# Fitting a minibinder to a plant fructosidase inhibitor

The binder covers a mostly helical surface of Cell wall / vacuolar inhibitor of fructosidase 2-like, from flowering plants (Mesangiospermae), where aromatic rings and methionines lie among histidines and acidic side chains.

Target sequence, possibly one domain of the protein: MTSSLYMFLLISLILTSLTNGDAGLIQTTCKTTKYADLCVSILHSDPTSLNSDTKGLALILIRVATANATATSTFLSSQLLTTTNDTTLKTVLKECSHMYAFSGDALRASVQDFASESYDYAYMHVMAGADYPNACRNAFRRYPKLIYPQAIASREDELKHICDVVLGLTDHLGF

Starting minibinder, 64 residues: ETKPEKLKAWAEEMKKKFRKLVKKFKEFKKLEKEGQPDPPGMERLDREHSDFLEEVFREYLEII

Predicted complex (target, then binder):
């Protein structure tokens, strides 16, 4: 009888703790960002977000951005580059693959910055994560006859928007 | 020296430059929060940061 009451109380305390990072925190956190709907969408797609504080929410978003950057680097090097015969386009695609790898590396470094609560370093690393995609677009602009592929443009926009969301959260954490 | 050793030495130099940028950016944000924003100074710092990232990329390619 008393053992069952103890187990029920312990389970209730655990469940209460698990809901401290509830959907209300996701909404209030995402409202502070430039892309609140994107922020909510990404966080809701990860069930661990319901048990996360603001730092944990930012880490989820950083991991999504990192995966995007890494996948884009691979897409450039393994799919676009290998199907292209234009020597100038191949040169730019190689540069872009490295730029997106650098974006991924910067975002990966921001995970370590969050772990040490170095939010000033985290902010600058996430800014670098957003800026290397811009460098790829600018590399295309150096050659007026090249068309910036839609497949790259859509990946650029997605990554930059996620980075902007993370910057908003990082600023609130104690930048 | 070998490529790994050259890359390591280069990375340490880039980390030093990055730390200086973070320090400057932190000082600007602190003054901003204290009611002393400097938009022209922040714009110059943003350009300095972008120039640094381009330097990192170009020098890395020269090593590999």
């Amino acid at each position: 009888m008393t053992s069952s009451l103890y187990m029920f109380l312990l389970i209730s305390l655990i469940l209460t703790s698990l809901t401290n990072g509830d959907a209300g925190l996701i909404q209030t956190t995402c409202k502070t960002t430039k892309y609140a709907d994107l922020c909510v969408s990404i966080l809701h797609s990860d069930p661990t977000s319901l048990n996360s504080d603001t730092k944990g929410l930012a880490l989820i978003l950083i991991r999504v951005a990192t995966a995007n950057a890494t996948a884009t680097s691979t897409f450039l090097s393994s799919q676009l580059l290998t199907t292209t015969n234009d020597t100038t386009l191949k040169t730019v695609l190689k540069e872009c693959s490295h730029m997106y790898a650098f974006s991924g590396d910067a975002l990966r470094a921001s995970v370590q910055d969050f772990a040490s609560e170095s939010y000033d370093y985290a902010y600058m690393h996430v800014m670098a994560g957003a800026d290397y995609p811009n460098a790829c677009r600018n590399a295309f602009r150096r050659y007026p006859k090249l068309i910036y592929p839609q497949a790259i443009a859509s990946r650029e926009d997605e990554l930059k928007h996620i980075c902007d969301v993370v910057l908003g959260l990082t600023d609130h954490l104690g930048f | 020296e070998t490529k790994p050793e050259k890359l390591k030495a280069w990375a340490e130099e880039m980390k030093k430059k990055f730390r200086k940028l973070v320090k400057k950016f932190k000082e600007f944000k602190k003054l901003e929060k204290e009611g002393q924003p400097d938009p022209p100074g922040m714009e110059r710092l943003d350009r300095e940061h972008s120039d640094f990232l381009e330097e990192v990329f170009r020098e890395y390619l020269e090593i590999i």

All structures and binding effects here come from calculation, not measurement. The binder meets the target with two helices. Each candidate adds one mutation to the running best, which at first is the starting design.

## Helix 1 near target Tyr121 and Met124

Binder Arg19 rests against target Tyr121. What does p.Arg19Asp do?

Prediction: A large gain, so Asp19 enters the running best. It keeps the contact and adds a hydrogen bond to Tyr121, probably because its short side chain places an acceptor near the tyrosine hydroxyl. Elsewhere, binder Phe57 picks up target Phe102.

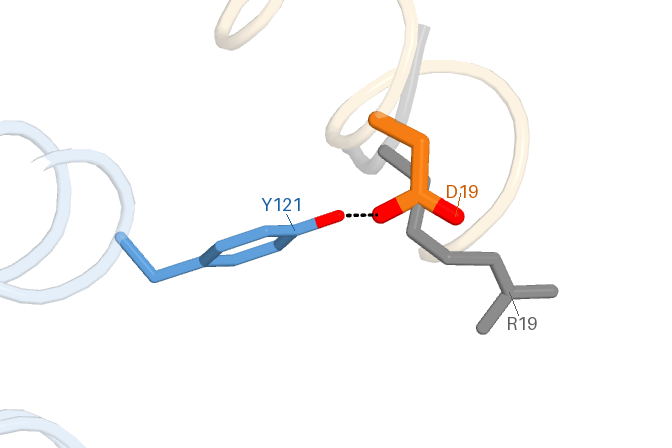
The mutation p.Arg19Asp beside target Tyr121, with the old side chain gray, the new one orange and the target blue. Here and below, any dashes link polar atoms that lie close in one sampled model; only those that persist from model to model count as bonds in the text.

Binder Leu21 only grazes target Met124. How does p.Leu21Pro fare?

Prediction: The calculation strongly disfavors it and finds no reliable placement for the binder. Proline lacks the backbone NH that helical hydrogen bonding needs, so it probably disrupts helix 1.

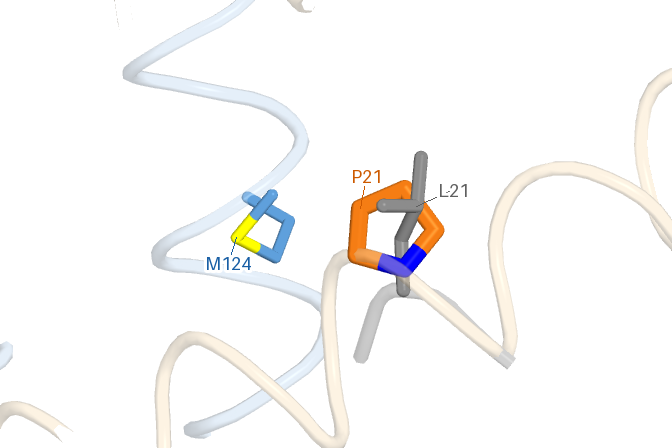
The mutation p.Leu21Pro with target Met124.

Binder Asp19 hydrogen bonds to target Tyr121. What follows from p.Asp19Glu?

Prediction: Predicted affinity is far lower. Glu19 touches Tyr121 without the hydrogen bond. The charge is unchanged, which suggests that the extra methylene misplaces the carboxylate.

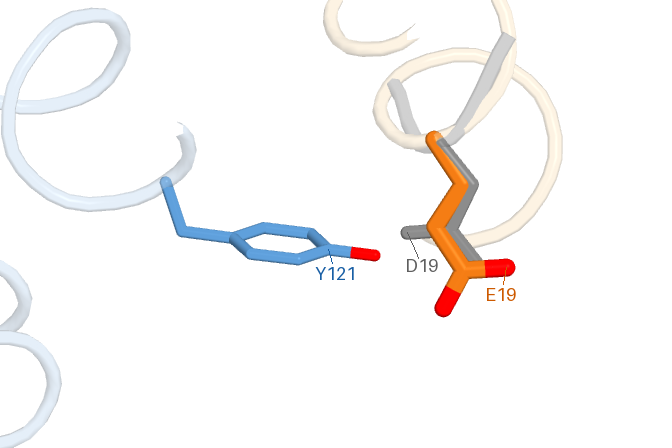
The mutation p.Asp19Glu with target Tyr121.

## Helix 2 near target Phe102

Binder Phe57 lies against target Glu95, His98, Met99 and Phe102. How does p.Phe57Met compare?

Prediction: It is predicted to be deleterious. Met57 retains Met99 and Phe102 but finds no new partner, and its flexible chain may be costlier to hold in place.

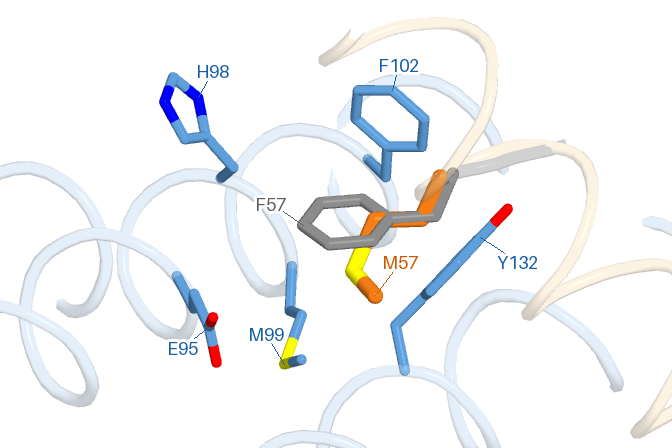
The mutation p.Phe57Met with target Glu95, His98, Met99, Phe102 and Tyr132.

Binder Tyr60 leans on target Phe102. What is the effect of p.Tyr60Met?

Prediction: It is about neutral, and Tyr60 stays. Met60 also reaches Phe102, so this contact seems not to require an aromatic ring.

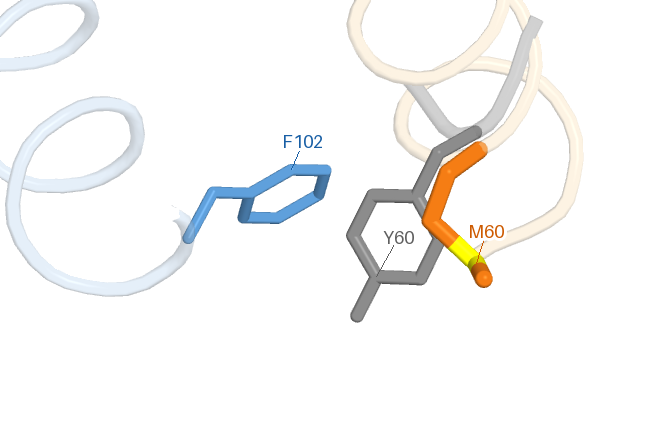
The mutation p.Tyr60Met with target Phe102.

## Along helix 1

Binder Asp19 both touches target Tyr121 and hydrogen bonds to it. What happens with p.Asp19Ile?

Prediction: The result is a predicted loss. Ile19 still meets Tyr121, and binder Phe25 gains target Tyr123, but a hydrocarbon side chain cannot hydrogen bond. Arginine, glutamate and isoleucine all miss that bond here, which may be why all trail aspartate.

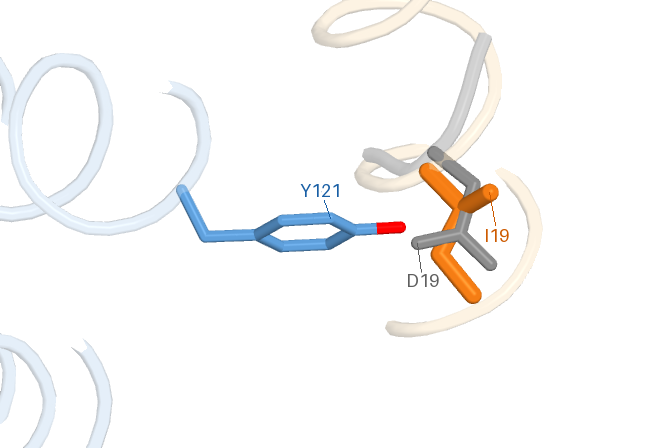
The mutation p.Asp19Ile with target Tyr121.

Binder Lys33 forms a salt bridge with target Asp171 and a hydrogen bond to the backbone of target Phe175. How does p.Lys33His fare?

Prediction: Predicted affinity is about the same, and Lys33 stays. His33 merely brushes Phe175, while binder Phe25 trades target Met127 for Tyr123. The lysine's polar contacts may be worth little because water competes for them.

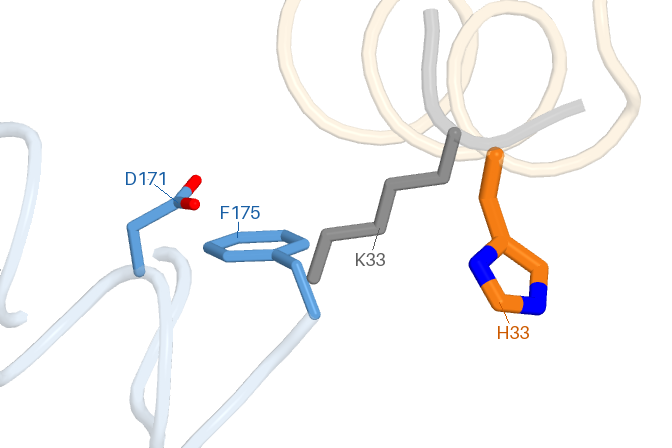
The mutation p.Lys33His with target Asp171 and Phe175.

Binder Lys15 makes only glancing contact with target Tyr121. What does p.Lys15Leu bring?

Prediction: The calculation disfavors it. Leu15 has no lasting contact with the target, but the lysine had so little that contacts hardly explain the result.

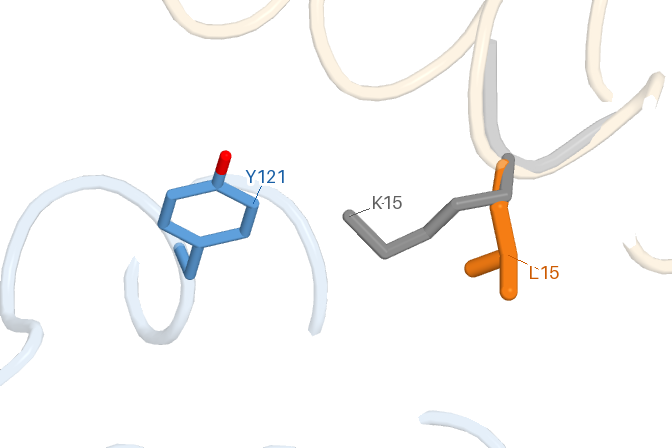
The mutation p.Lys15Leu with target Tyr121.

Binder Phe18 nestles against target Tyr121, Met124 and His125. How does p.Phe18Pro compare?

Prediction: It brings a large predicted loss, and the complex cannot be modelled with confidence. Proline removes the aromatic surface and probably distorts the helix too; this candidate cannot separate the two effects.

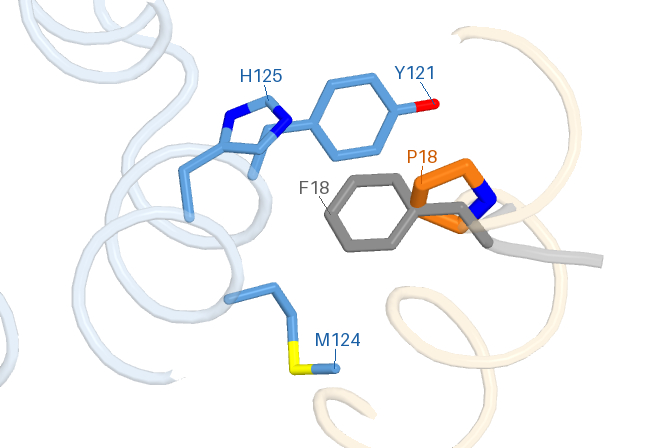
The mutation p.Phe18Pro with target Tyr121, Met124 and His125.

## Along helix 2

Binder Pro40, early in helix 2, has no persistent contact with the target. What follows from p.Pro40Glu?

Prediction: Predicted affinity is higher, and Glu40 joins the running best. It has no stable target partner either, although binder Phe25 gains target Asp120 and Tyr123 and leaves Met127. The effect may be indirect, through how the helices settle, but the contacts give no clear cause.

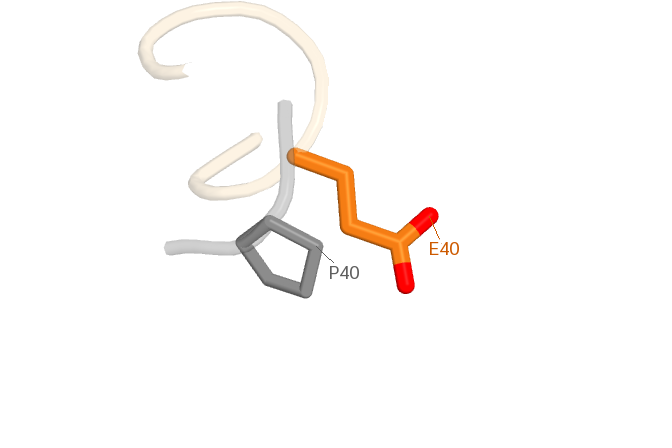
The mutation p.Pro40Glu, with no target residue near enough to draw.

Binder Leu53 sits against target Ala128, Asp131 and Tyr132, and its backbone hydrogen bonds to Tyr132. What does p.Leu53Tyr do?

Prediction: It is predicted to be strongly deleterious. Tyr53 keeps Ala128 and Tyr132, loses Asp131 and, like binder His49, gains a hydrogen bond to the backbone of target Met124. Binder Leu61 gains target His98, but binder Trp10 and His49 leave target Phe102 and Ala128, respectively. The larger ring probably shifts the fit at a cost the new bonds cannot repay.

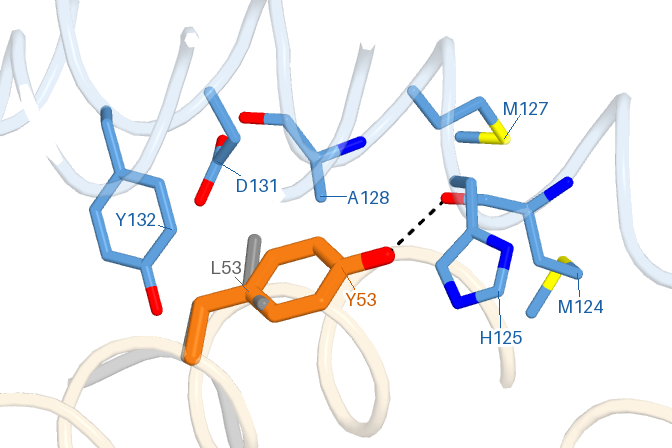
The mutation p.Leu53Tyr with target Met124, His125, Met127, Ala128, Asp131 and Tyr132.

Binder Phe57 still touches target Glu95, His98, Met99 and Phe102. What happens with p.Phe57Val?

Prediction: The calculation favors it, and Val57 is carried forward. Like methionine, valine keeps Met99 and Phe102, but it also reaches target Tyr132. Binder Lys26 gains a salt bridge to target Asp120, binder His49 a hydrogen bond to target Asp131, and binder Leu61 contact with His98. A compact side chain may let the helices seat better, although binder Asp19 loses its packing against target Tyr121 and binder Leu53 its backbone bond to Tyr132.

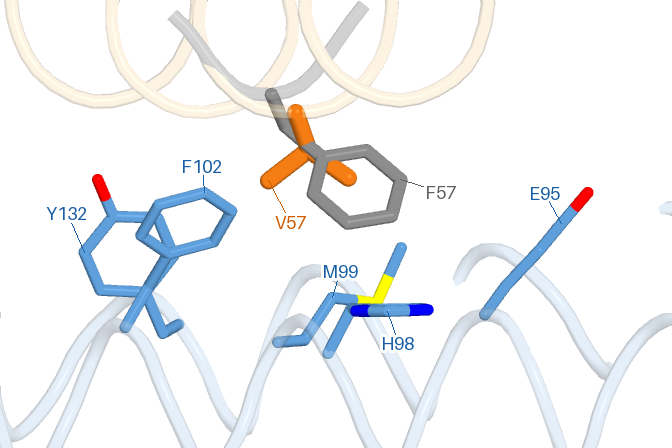
The mutation p.Phe57Val with target Glu95, His98, Met99, Phe102 and Tyr132.

## Helix 1 near target Asp120

Binder Val22 fits against target Asp120, Tyr121 and Met124. How does p.Val22Arg fare?

Prediction: Predicted affinity is much lower. Arg22 keeps those neighbors and adds a salt bridge to Asp120 and a hydrogen bond to Tyr121. However, binder Asp19 loses its own bond to Tyr121, and binder Phe25 leaves target Asp120 and Phe175. The long side chain seems to displace more useful interactions than it supplies.

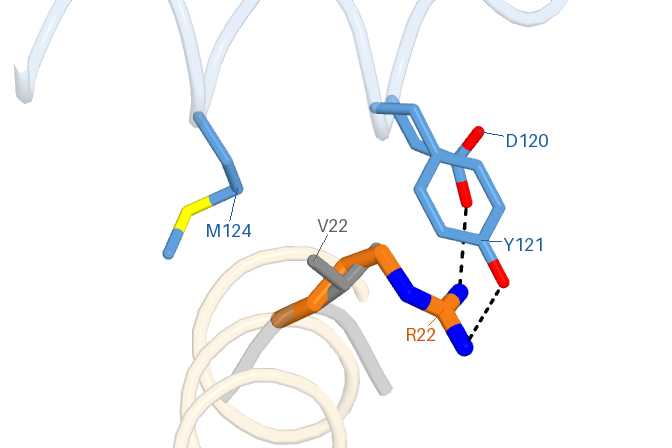
The mutation p.Val22Arg with target Asp120, Tyr121 and Met124.

## Around target His98 and Asp171

Binder Ile64, in the tail after helix 2, touches target His98. What is the effect of p.Ile64Pro?

Prediction: This candidate shows a predicted loss. Pro64 makes no sustained target contact, binder Trp10 leaves target Phe102, and binder Tyr60 leaves His98. Isoleucine may help hold this end of the interface together.

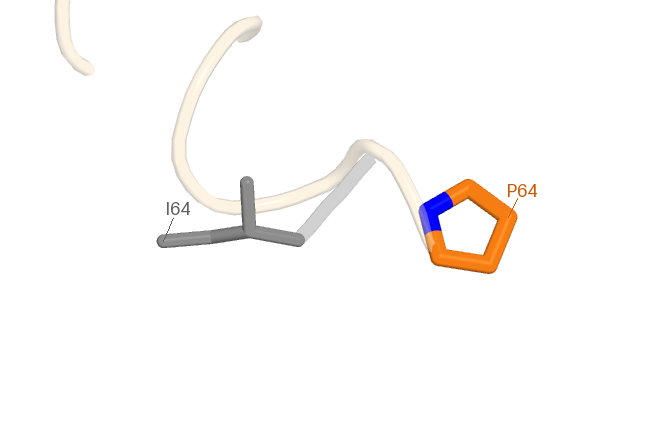
The mutation p.Ile64Pro, with the old binder laid onto the new pose and no target residue near enough to draw.

Binder Leu61, in helix 2, rests on target Glu95 and His98. What does p.Leu61Tyr bring?

Prediction: It is heavily disfavored by the calculation. Tyr61 keeps His98 and hydrogen bonds to it but gives up Glu95. Binder Trp10 and Lys26 also lose packing against target Phe102 and Asp120, respectively. As at position 53, tyrosine may be too bulky for a leucine's place.

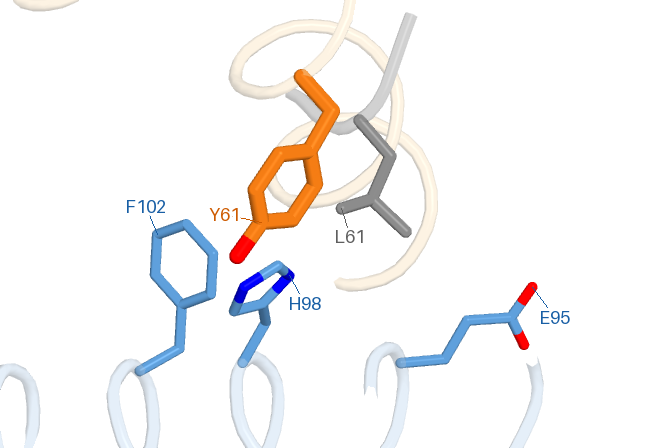
The mutation p.Leu61Tyr with target Glu95, His98 and Phe102.

Binder Lys29, in helix 1, forms a salt bridge with target Asp171 and lies along target Phe175. How does p.Lys29Met compare?

Prediction: It is predicted to be deleterious. Met29 preserves the Phe175 contact but has no charge to pair with Asp171, suggesting that this salt bridge contributes.

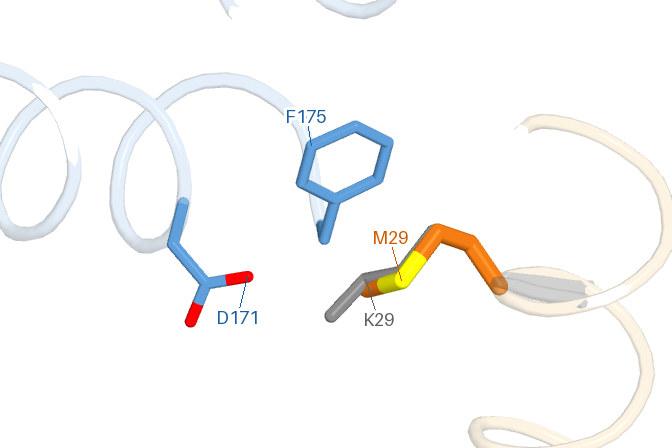
The mutation p.Lys29Met with target Asp171 and Phe175.

## The whole interface

The best design of the series is p.Arg19Asp/p.Pro40Glu/p.Phe57Val. Its predicted affinity is far higher than that of the start, and its interface is modelled with confidence.

Final sequence: ETKPEKLKAWAEEMKKKFDKLVKKFKEFKKLEKEGQPDPEGMERLDREHSDFLEEVVREYLEII

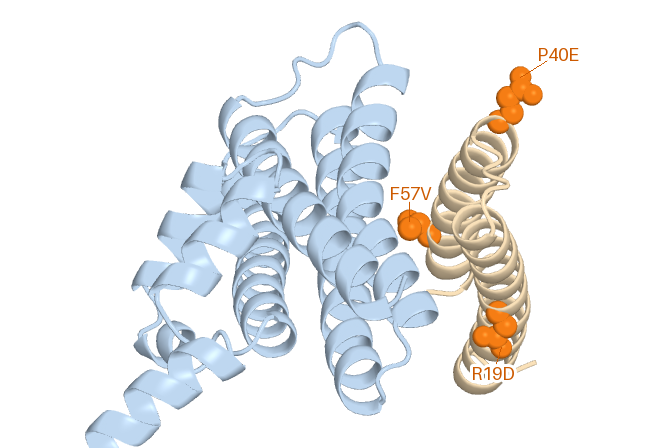
The final complex, with the target pale blue, the binder pale orange and side chains that differ from the start as orange spheres.

On helix 1, the predictions favor a nonpolar face: binder Phe18, Val22 and Phe25 cover target Met124 and its aromatic neighbors. Beside it they favor a short hydrogen bond acceptor, Asp19, for target Tyr121, and a positive Lys29 for target Asp171. Binder Lys26 pairs with target Asp120, though it is not varied here.

On helix 2, they favor modest aliphatic side chains: Leu53 against target Ala128 and Tyr132, Val57 against target Met99, Phe102 and Tyr132, and Leu61, with the tail's Ile64, against target His98. Binder His49 bonds to target Asp131, while binder Trp10 and Tyr60 meet Phe102, with methionine about as good at position 60. Away from the interface, glutamate is preferred to proline at position 40.

The predictions argue against proline within helix 1 or at the binder's last residue, leucine at position 15, arginine at 22, methionine at 57, and tyrosine at 53 or 61. On this surface, they favor preserving the surrounding fit over adding a polar bond with a bulkier side chain.